Target, a bacterial HTH arsR-type domain-containing protein: MIKSTAQQFPLSESQIALIARALADSRRFRILIQIGDSEQALPCAEVLKVHPVSAATVSHHTKELERAGLIATLREGKYASFMIQREVLHAYARQLMQI

Starting design, a minibinder of 69 residues: SEDKVRFIGPLLRELARGPAEARRMARRFARQLREIRESDDSEEEKDARLEFLLGIVLGVVAIFRIRSQ

Backbone model:
């Protein structure tokens, strides 16, 4: 019997390594938490208000989070907003809890 | 490598104050931390293993923080 459950999205070992590496930076982790606490896509301007770093630094961190699949970036003109990929984060944690 | 241990410790204590699932994960992570520290690996290899563990621990912490438990 085929089960259609939360396990339909199992992360590969390489994806898990990418996520672990992306999370292992204090500033990047705090940016992820801010994005995750928002019910809507969080504008880049809001990230800049909270974190005492340059726009270039925010861009670097959000690109690393995006490469790992932890956030999606929505662009409207020259403005960027970020949305957490909750399913990816939950799969990451769930798979690690099954060791 | 000591810097990563100092980051992991408080995170494990945070998980230990959480729900049963978080507490179980804290105990598993503490065992993994001990295994890395007590291994025969080079300091460079230990640092890589600790970096990986830190990322895992942070992912679990993120789940519980964002959910507001």
């Amino acid at each position: 019997m085929i089960k259609s459950t939360a396990q339909q999205f199992p992360l590969s070992e390489s994806q898990i390594a990418l996520i672990a590496r992306a999370l292992a930076d204090s500033r990047r982790f705090r940016i992820l938490i801010q994005i995750g606490d928002s019910e809507q896509a969080l504008p880049c301007a809001e990230v800049l208000k909270v974190h005492p770093v340059s726009a270039a630094t925010v861009s670097h961190h959000t690109k690393e989070l995006e490469r790992a699949g932890l956030i999606a970036t929505l662009r409207e003109g020259k403005y960027a907003s970020f949305m957490i990929q909750r399913e990816v984060l939950h799969a990451y944690a769930r798979q690690l809890m099954q060791i | 490598s000591e810097d990563k241990v100092r980051f992991i410790g408080p995170l494990l204590r945070e998980l230990a104050r959480g729900p049963a699932e978080a507490r179980r994960m804290a105990r598993r992570f503490a065992r993994q931390l001990r295994e890395i520290r007590e291994s025969d690996d080079s300091e460079e290899e230990k640092d890589a293993r600790l970096e990986f563990l830190l990322g895992i621990v942070l992912g679990v912490v993120a789940i519980f923080r964002i959910r507001s438990q």

The site is largely helical and hydrophobic. The binder's third helix lies against target Ile16, Ala20, Leu23, Phe29 and Ile33, and against a later stretch running from target Leu89 to Leu96, while its second helix meets target Met97. All structures and binding effects described here are computed estimates and would have to be confirmed by experiment. Each mutant carries replacements in the binder and is compared with the incumbent, the best design so far, from which it is made.

## Mutant 1: p.Phe7Glu

The replacement p.Phe7Glu is predicted to be beneficial and is carried forward. Neither side chain at this first-helix position holds a steady contact with the target, so the contacts do not explain the gain.

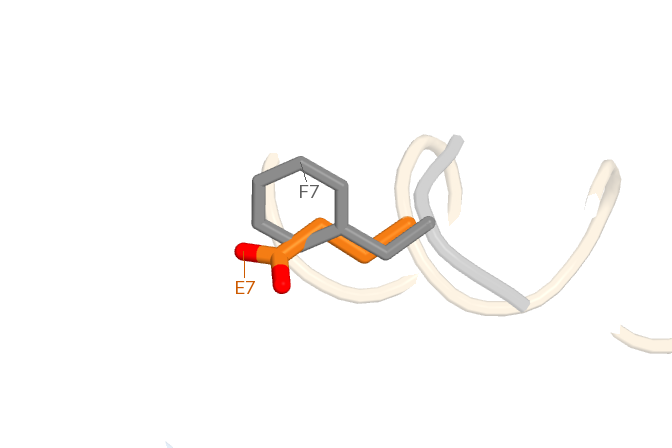
The p.Phe7Glu site, with the old side chain in gray and the new in orange; target residues, blue in other close-ups, are too distant to be drawn. Only one of the repeated predictions is pictured each time, with dashes for its possible hydrogen bonds; the text follows the consensus of the predictions, so the two can differ.

## Mutant 2: p.Leu58Ala

With p.Leu58Ala, computed binding goes up sharply. In the binder's third helix, Leu58 rests against target Leu23 and Phe29, whereas alanine reaches only Phe29. Binder Lys4 also gains a hydrogen bond to the backbone of target Ala24. Leucine's branched shape may fit awkwardly here, so that removing it lets the binder settle. Ala58 joins the incumbent.

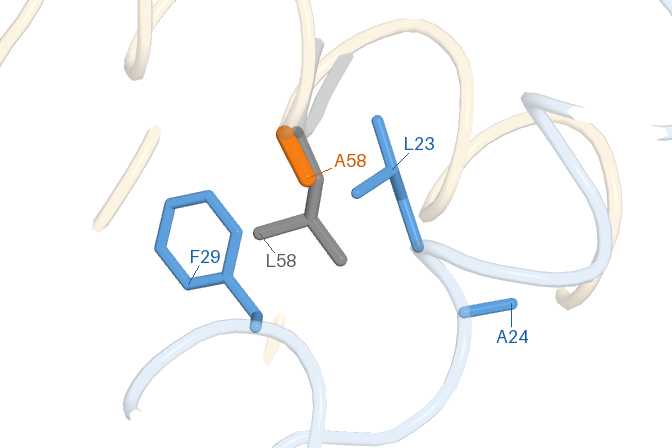
The p.Leu58Ala site with target Leu23, Ala24 and Phe29.

## Mutant 3: p.Ala62Trp/p.Gln69Asp

The pair p.Ala62Trp/p.Gln69Asp is computed to be highly unfavorable and is discarded. In the incumbent, third-helix Ala62 sits against target Phe29 and Leu89, and the binder's terminal Gln69 grazes target Glu39. The mutant cannot be placed reliably on the target. Crowding by the large indole is plausible, although the two effects cannot be separated.

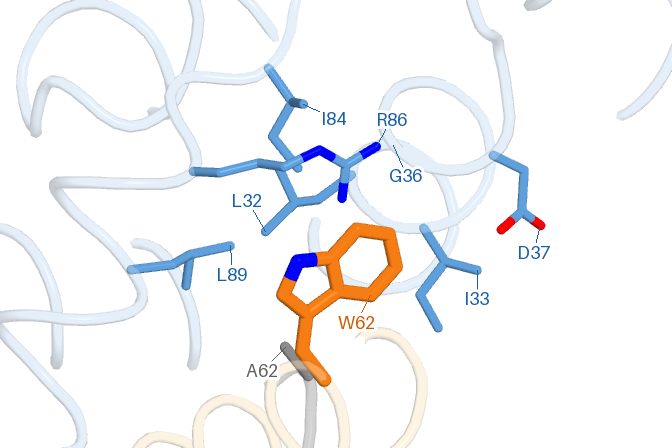
The p.Ala62Trp site with target residues including Leu32, Ile33, Ile84 and Leu89.

## Mutant 4: p.Met25Leu

After p.Met25Leu, the modelled interaction gets weaker. Both side chains at this second-helix position contact target Met97, but binder Val60 loses its own contact with that residue. Flexible, unbranched methionine may accommodate the neighboring packing better than leucine. Met25 stays.

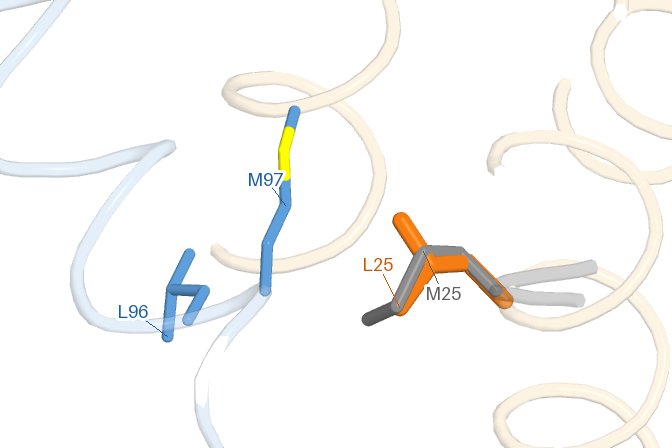
The p.Met25Leu site with target Leu96 and Met97.

## Mutant 5: p.Arg65Ile

The replacement p.Arg65Ile is predicted to be neutral, and the incumbent stands. Late in the third helix, binder Arg65 only brushes target Phe29, Ile33 and Asp37, and isoleucine only brushes Ile33. Binder Val60 gains a contact with target Ala93, without evident benefit. One marginal contributor appears to have replaced another.

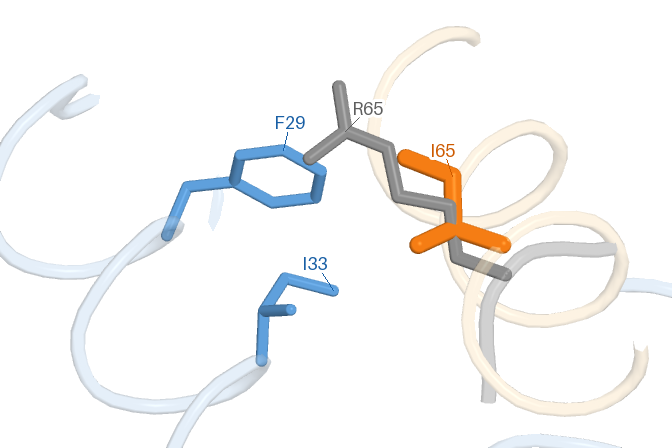
The p.Arg65Ile site with target Phe29 and Ile33.

## Mutant 6: p.Leu54Ile/p.Ala62Phe

With p.Leu54Ile/p.Ala62Phe, computed binding goes down steeply, and neither replacement is kept. In the incumbent, binder Leu54 meets target Ala24, and binder Ala62 meets target Phe29 and Leu89; the mutant has no dependable bound arrangement. A second aromatic ring faring badly at position 62 suggests limited room, though the β-branched isoleucine, less suited to a helix than leucine, may contribute.

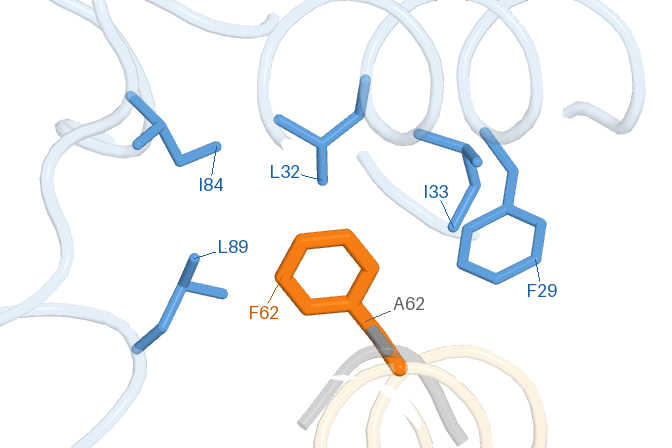
The p.Ala62Phe site with target Phe29, Leu32, Ile33, Ile84 and Leu89.

## Mutant 7: p.Arg65Met

The replacement p.Arg65Met is predicted to be deleterious. Methionine lies against target Phe29 and Ile33, which arginine only skims. However, binder Lys4 loses its hydrogen bond to target Ala24, and binder Phe52 leaves target Ala17, while binder Leu11 reaches target Phe29. Closer local packing may shift the binder at a cost elsewhere. Arg65 is retained.

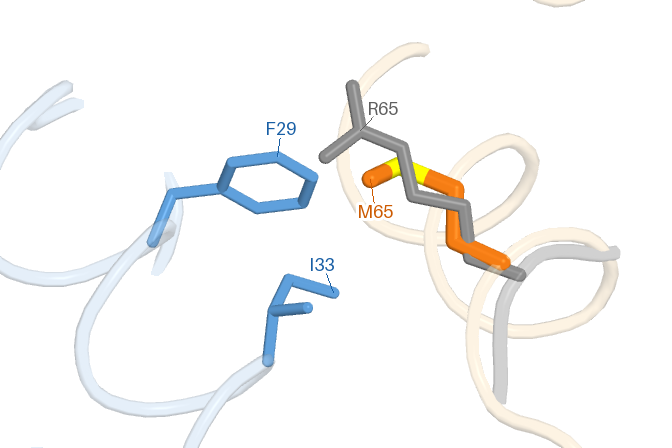
The p.Arg65Met site with target Phe29 and Ile33.

## Mutant 8: p.Ala58Ile

On introducing p.Ala58Ile, the modelled interaction gets much weaker. Binder Ala58 contacts target Phe29, but with isoleucine the placement of the binder becomes uncertain. Branching next to the backbone probably puts bulk where this surface cannot accept it. The incumbent is unchanged.

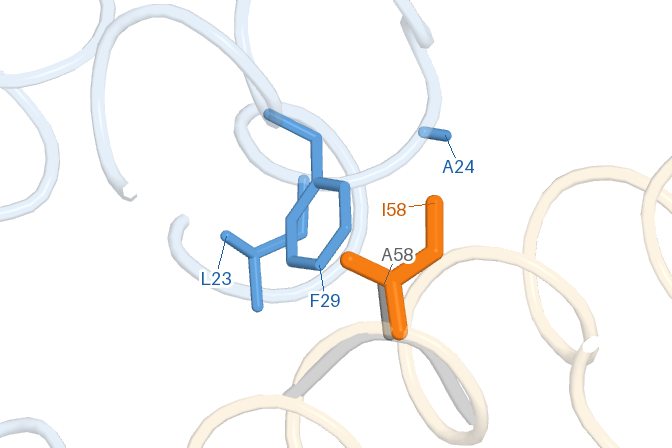
The p.Ala58Ile site with target Leu23, Ala24 and Phe29.

## Mutant 9: p.Gly55Ile

The replacement p.Gly55Ile is computed to be strongly unfavorable. The backbone of binder Gly55, in the third helix, forms a hydrogen bond with target Tyr92, whereas the mutant yields no trustworthy complex. Having no side chain, glycine likely permits a close approach that isoleucine obstructs. Gly55 stays.

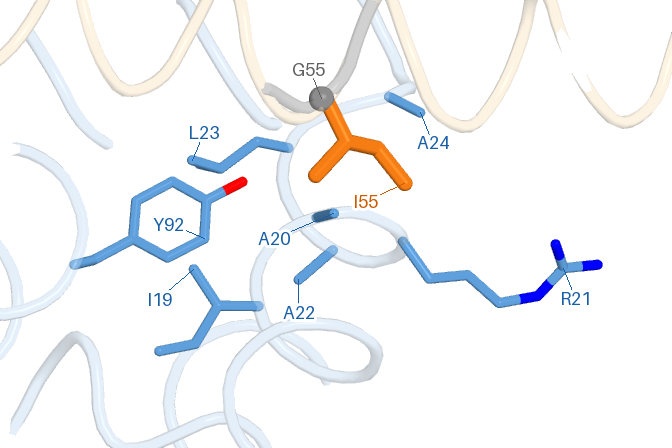
The p.Gly55Ile mutant laid onto the incumbent's pose, with target Ile19 to Ala24 and Tyr92.

## Mutant 10: p.Met25Tyr/p.Ala58Trp

Together, p.Met25Tyr/p.Ala58Trp are predicted to be severely deleterious and are set aside. The incumbent's Met25 and Ala58 contact target Met97 and Phe29, respectively. With rigid rings at both positions, no binding mode is well defined. Either ring, or both, could be responsible.

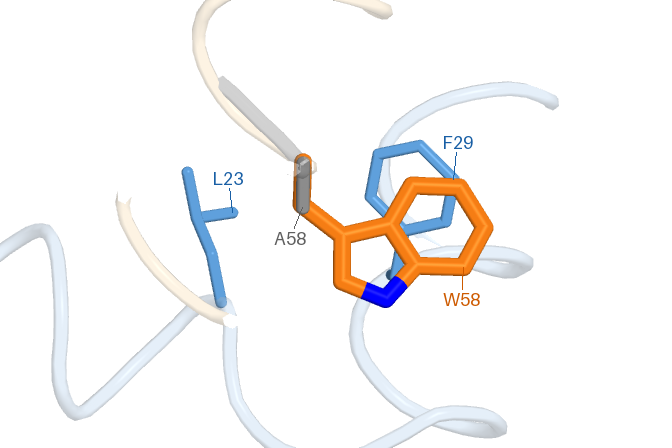
The p.Ala58Trp site, with the mutant laid onto the incumbent's pose, beside target Leu23 and Phe29.

## Mutant 11: p.Glu7Trp/p.Phe52Arg

For p.Glu7Trp/p.Phe52Arg, computed binding goes down, so the incumbent remains. Binder Glu7 just reaches target Ser26, while tryptophan spreads over target Ala24, Asp25, Ser26 and Phe29. In the third helix, binder Phe52 covers target Ala17 and Ala20, while arginine merely grazes Ala20. Binder Lys4 and Val60 also lose their contacts with target Ala24 and Met97, respectively. Placing a charge over a nonpolar patch may be costly, but the tryptophan could also be at fault.

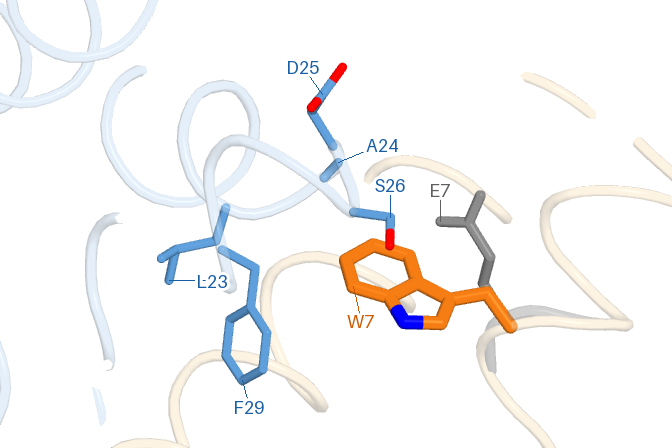
The p.Glu7Trp site with target Leu23 to Ser26 and Phe29.

## Mutant 12: p.Ile63Val/p.Ile66Leu

With p.Ile63Val/p.Ile66Leu, the modelled interaction gets stronger, and both third-helix replacements are carried forward. Binder Val63 keeps isoleucine's contacts with target Leu89, His90 and Ala93. Binder Leu66 keeps those with target Ile33 and Gly36 and adds Asp37. Elsewhere, binder Ile56 settles against target Tyr92 and binder Arg65 against target Phe29, while binder Val60 leaves target Met97. The pair seems to refine the hydrophobic fit, though neither can be credited alone.

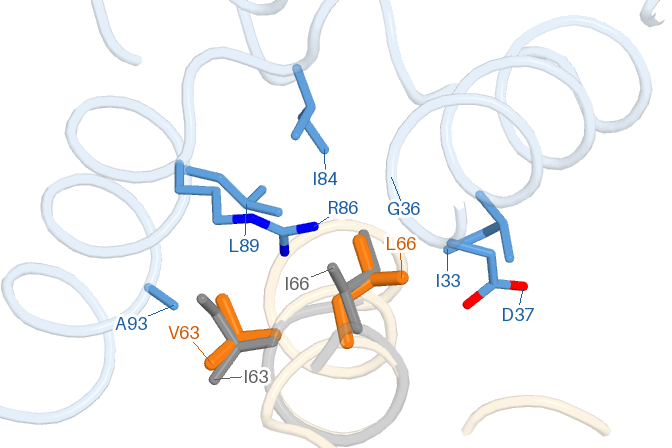
The p.Ile63Val/p.Ile66Leu sites with target residues including Ile33, Gly36, Asp37, Leu89 and Ala93.

## Mutant 13: p.Arg28Val/p.Ala58Leu

The combination p.Arg28Val/p.Ala58Leu is computed to be unfavorable and is dropped. From the second helix, binder Arg28 lies against target Ile99 and donates a hydrogen bond to its backbone; valine's short, nonpolar side chain scarcely reaches it. Binder Leu58 regains target Leu23 alongside Phe29, but binder Lys4, Ile56 and Val61 lose contacts with target Ala24, Tyr92 and Phe29, respectively. Mutant 2 already implicates leucine, so the separate cost of removing arginine is unknown.

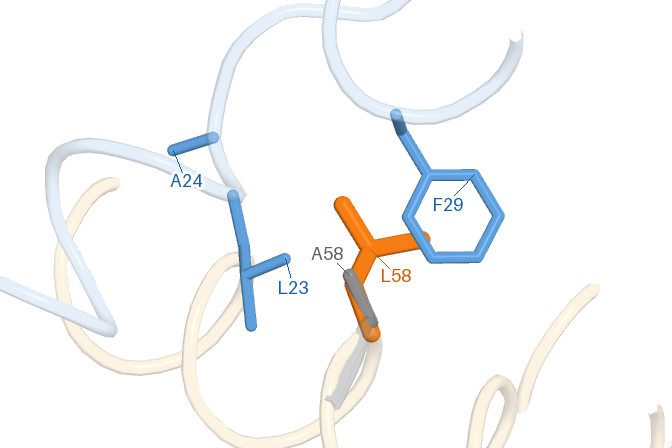
The p.Ala58Leu site with target Leu23, Ala24 and Phe29.

## Mutant 14: p.Leu66Phe

The replacement p.Leu66Phe is predicted to be deleterious. The ring keeps target Ile33 and Gly36 and exchanges target Asp37 for Ile84 and Leu89, while binder Arg65 loses target Phe29. The bulkier side chain may displace this end of the helix despite reaching new hydrophobic partners. Leu66 is retained.

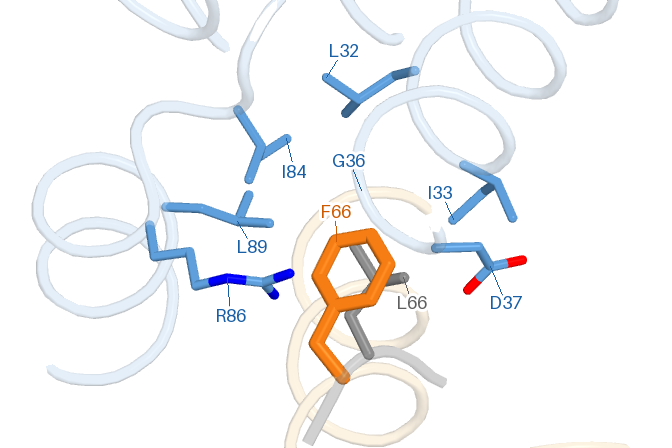
The p.Leu66Phe site with target residues including Ile33, Gly36, Asp37, Ile84 and Leu89.

## Mutant 15: p.Ala58Ser/p.Ala62Leu

After p.Ala58Ser/p.Ala62Leu, computed binding goes down greatly, and the incumbent stands. Serine preserves the contact with target Phe29, and leucine adds target Leu32 to Leu89. Yet binder Val61 and Arg65 both lose target Phe29, and binder Leu66 trades target Ile33 for Arg86. Bulk at position 62 may wedge the helix away, although a polar hydroxyl at 58 could also carry a penalty.

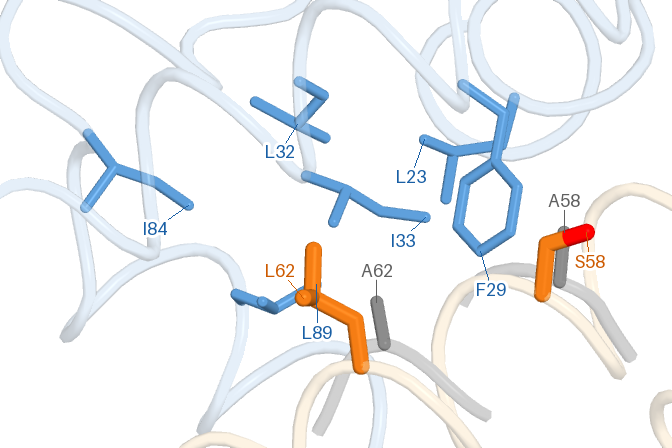
The p.Ala58Ser/p.Ala62Leu sites with target Leu23, Phe29, Leu32, Ile33, Ile84 and Leu89.

## Mutant 16: p.Ile56Ser/p.Ala58Tyr

The pair p.Ile56Ser/p.Ala58Tyr is computed to be favorable and enters the incumbent. Binder Tyr58 contacts target Leu23 and Ser26 as well as Phe29. Binder Ser56 keeps target Leu96 but gives up isoleucine's packing and backbone hydrogen bond with target Tyr92. The hydrogen bonds joining binder Gly55 to target Tyr92 and binder Lys4 to target Ala24 also disappear. A flat ring with a polar tip may suit this partly polar patch, or serine may let the helix reseat; neither is tested alone.

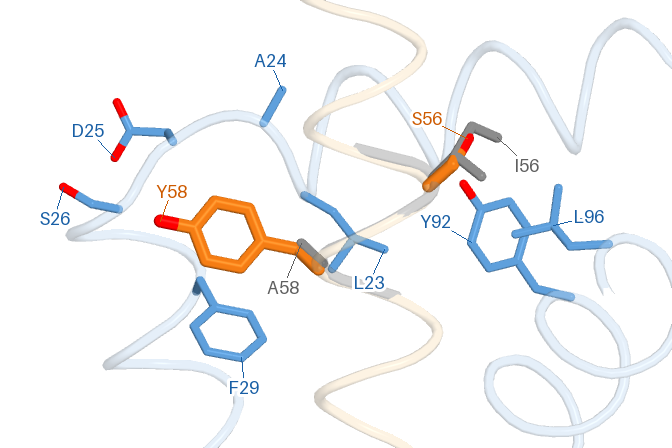
The p.Ile56Ser/p.Ala58Tyr sites with target residues including Leu23, Ser26, Phe29, Tyr92 and Leu96.

## The resulting design and the target's preferences

The best design overall is mutant 16, which carries p.Phe7Glu/p.Ile56Ser/p.Leu58Tyr/p.Ile63Val/p.Ile66Leu relative to the start. Its predicted binding is far stronger than that of the starting design, and its interface is modelled with confidence.

Final sequence: SEDKVREIGPLLRELARGPAEARRMARRFARQLREIRESDDSEEEKDARLEFLLGSVYGVVAVFRLRSQ

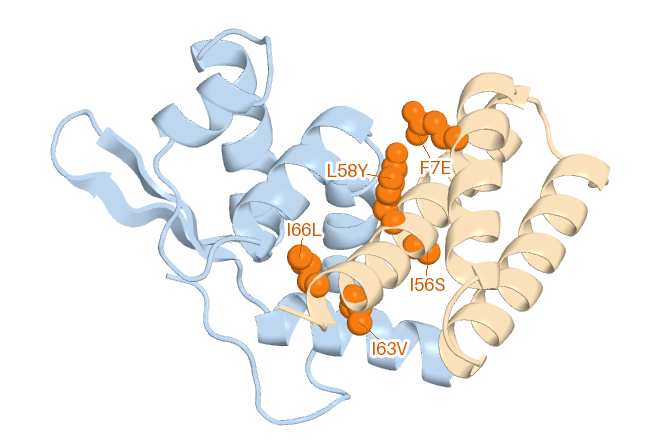
The whole final complex, with the target in pale blue, the binder in pale orange and side chains that differ from the start as orange spheres.

The predictions favor a mostly hydrophobic third helix as the core of the interface. Binder Phe52 and Leu54 cover target Ile16, Ala20 and Ala24, while binder Tyr58, Val61, Ala62 and Arg65 gather around target Phe29. Moderate aliphatic side chains suit positions 63 and 66, with valine facing target Leu89, His90 and Ala93, and leucine facing target Ile33, Gly36 and Asp37. In the second helix, methionine is preferred to leucine at 25, beside target Met97, and arginine at 28 supplies hydrogen bonds to the target's C-terminal backbone.

At binder position 58, shape appears to matter more than size: alanine is favored, as is tyrosine when paired with Ser56, whereas leucine and isoleucine are not. The predictions also favor keeping binder Gly55 and Ala62 small, although every enlargement at 62 comes with a second replacement. They argue against methionine at 65, phenylalanine at 66 and, less certainly, arginine at 52. Added local contact is a poor guide on this target, because a side chain that gains partners often coincides with losses elsewhere along the interface.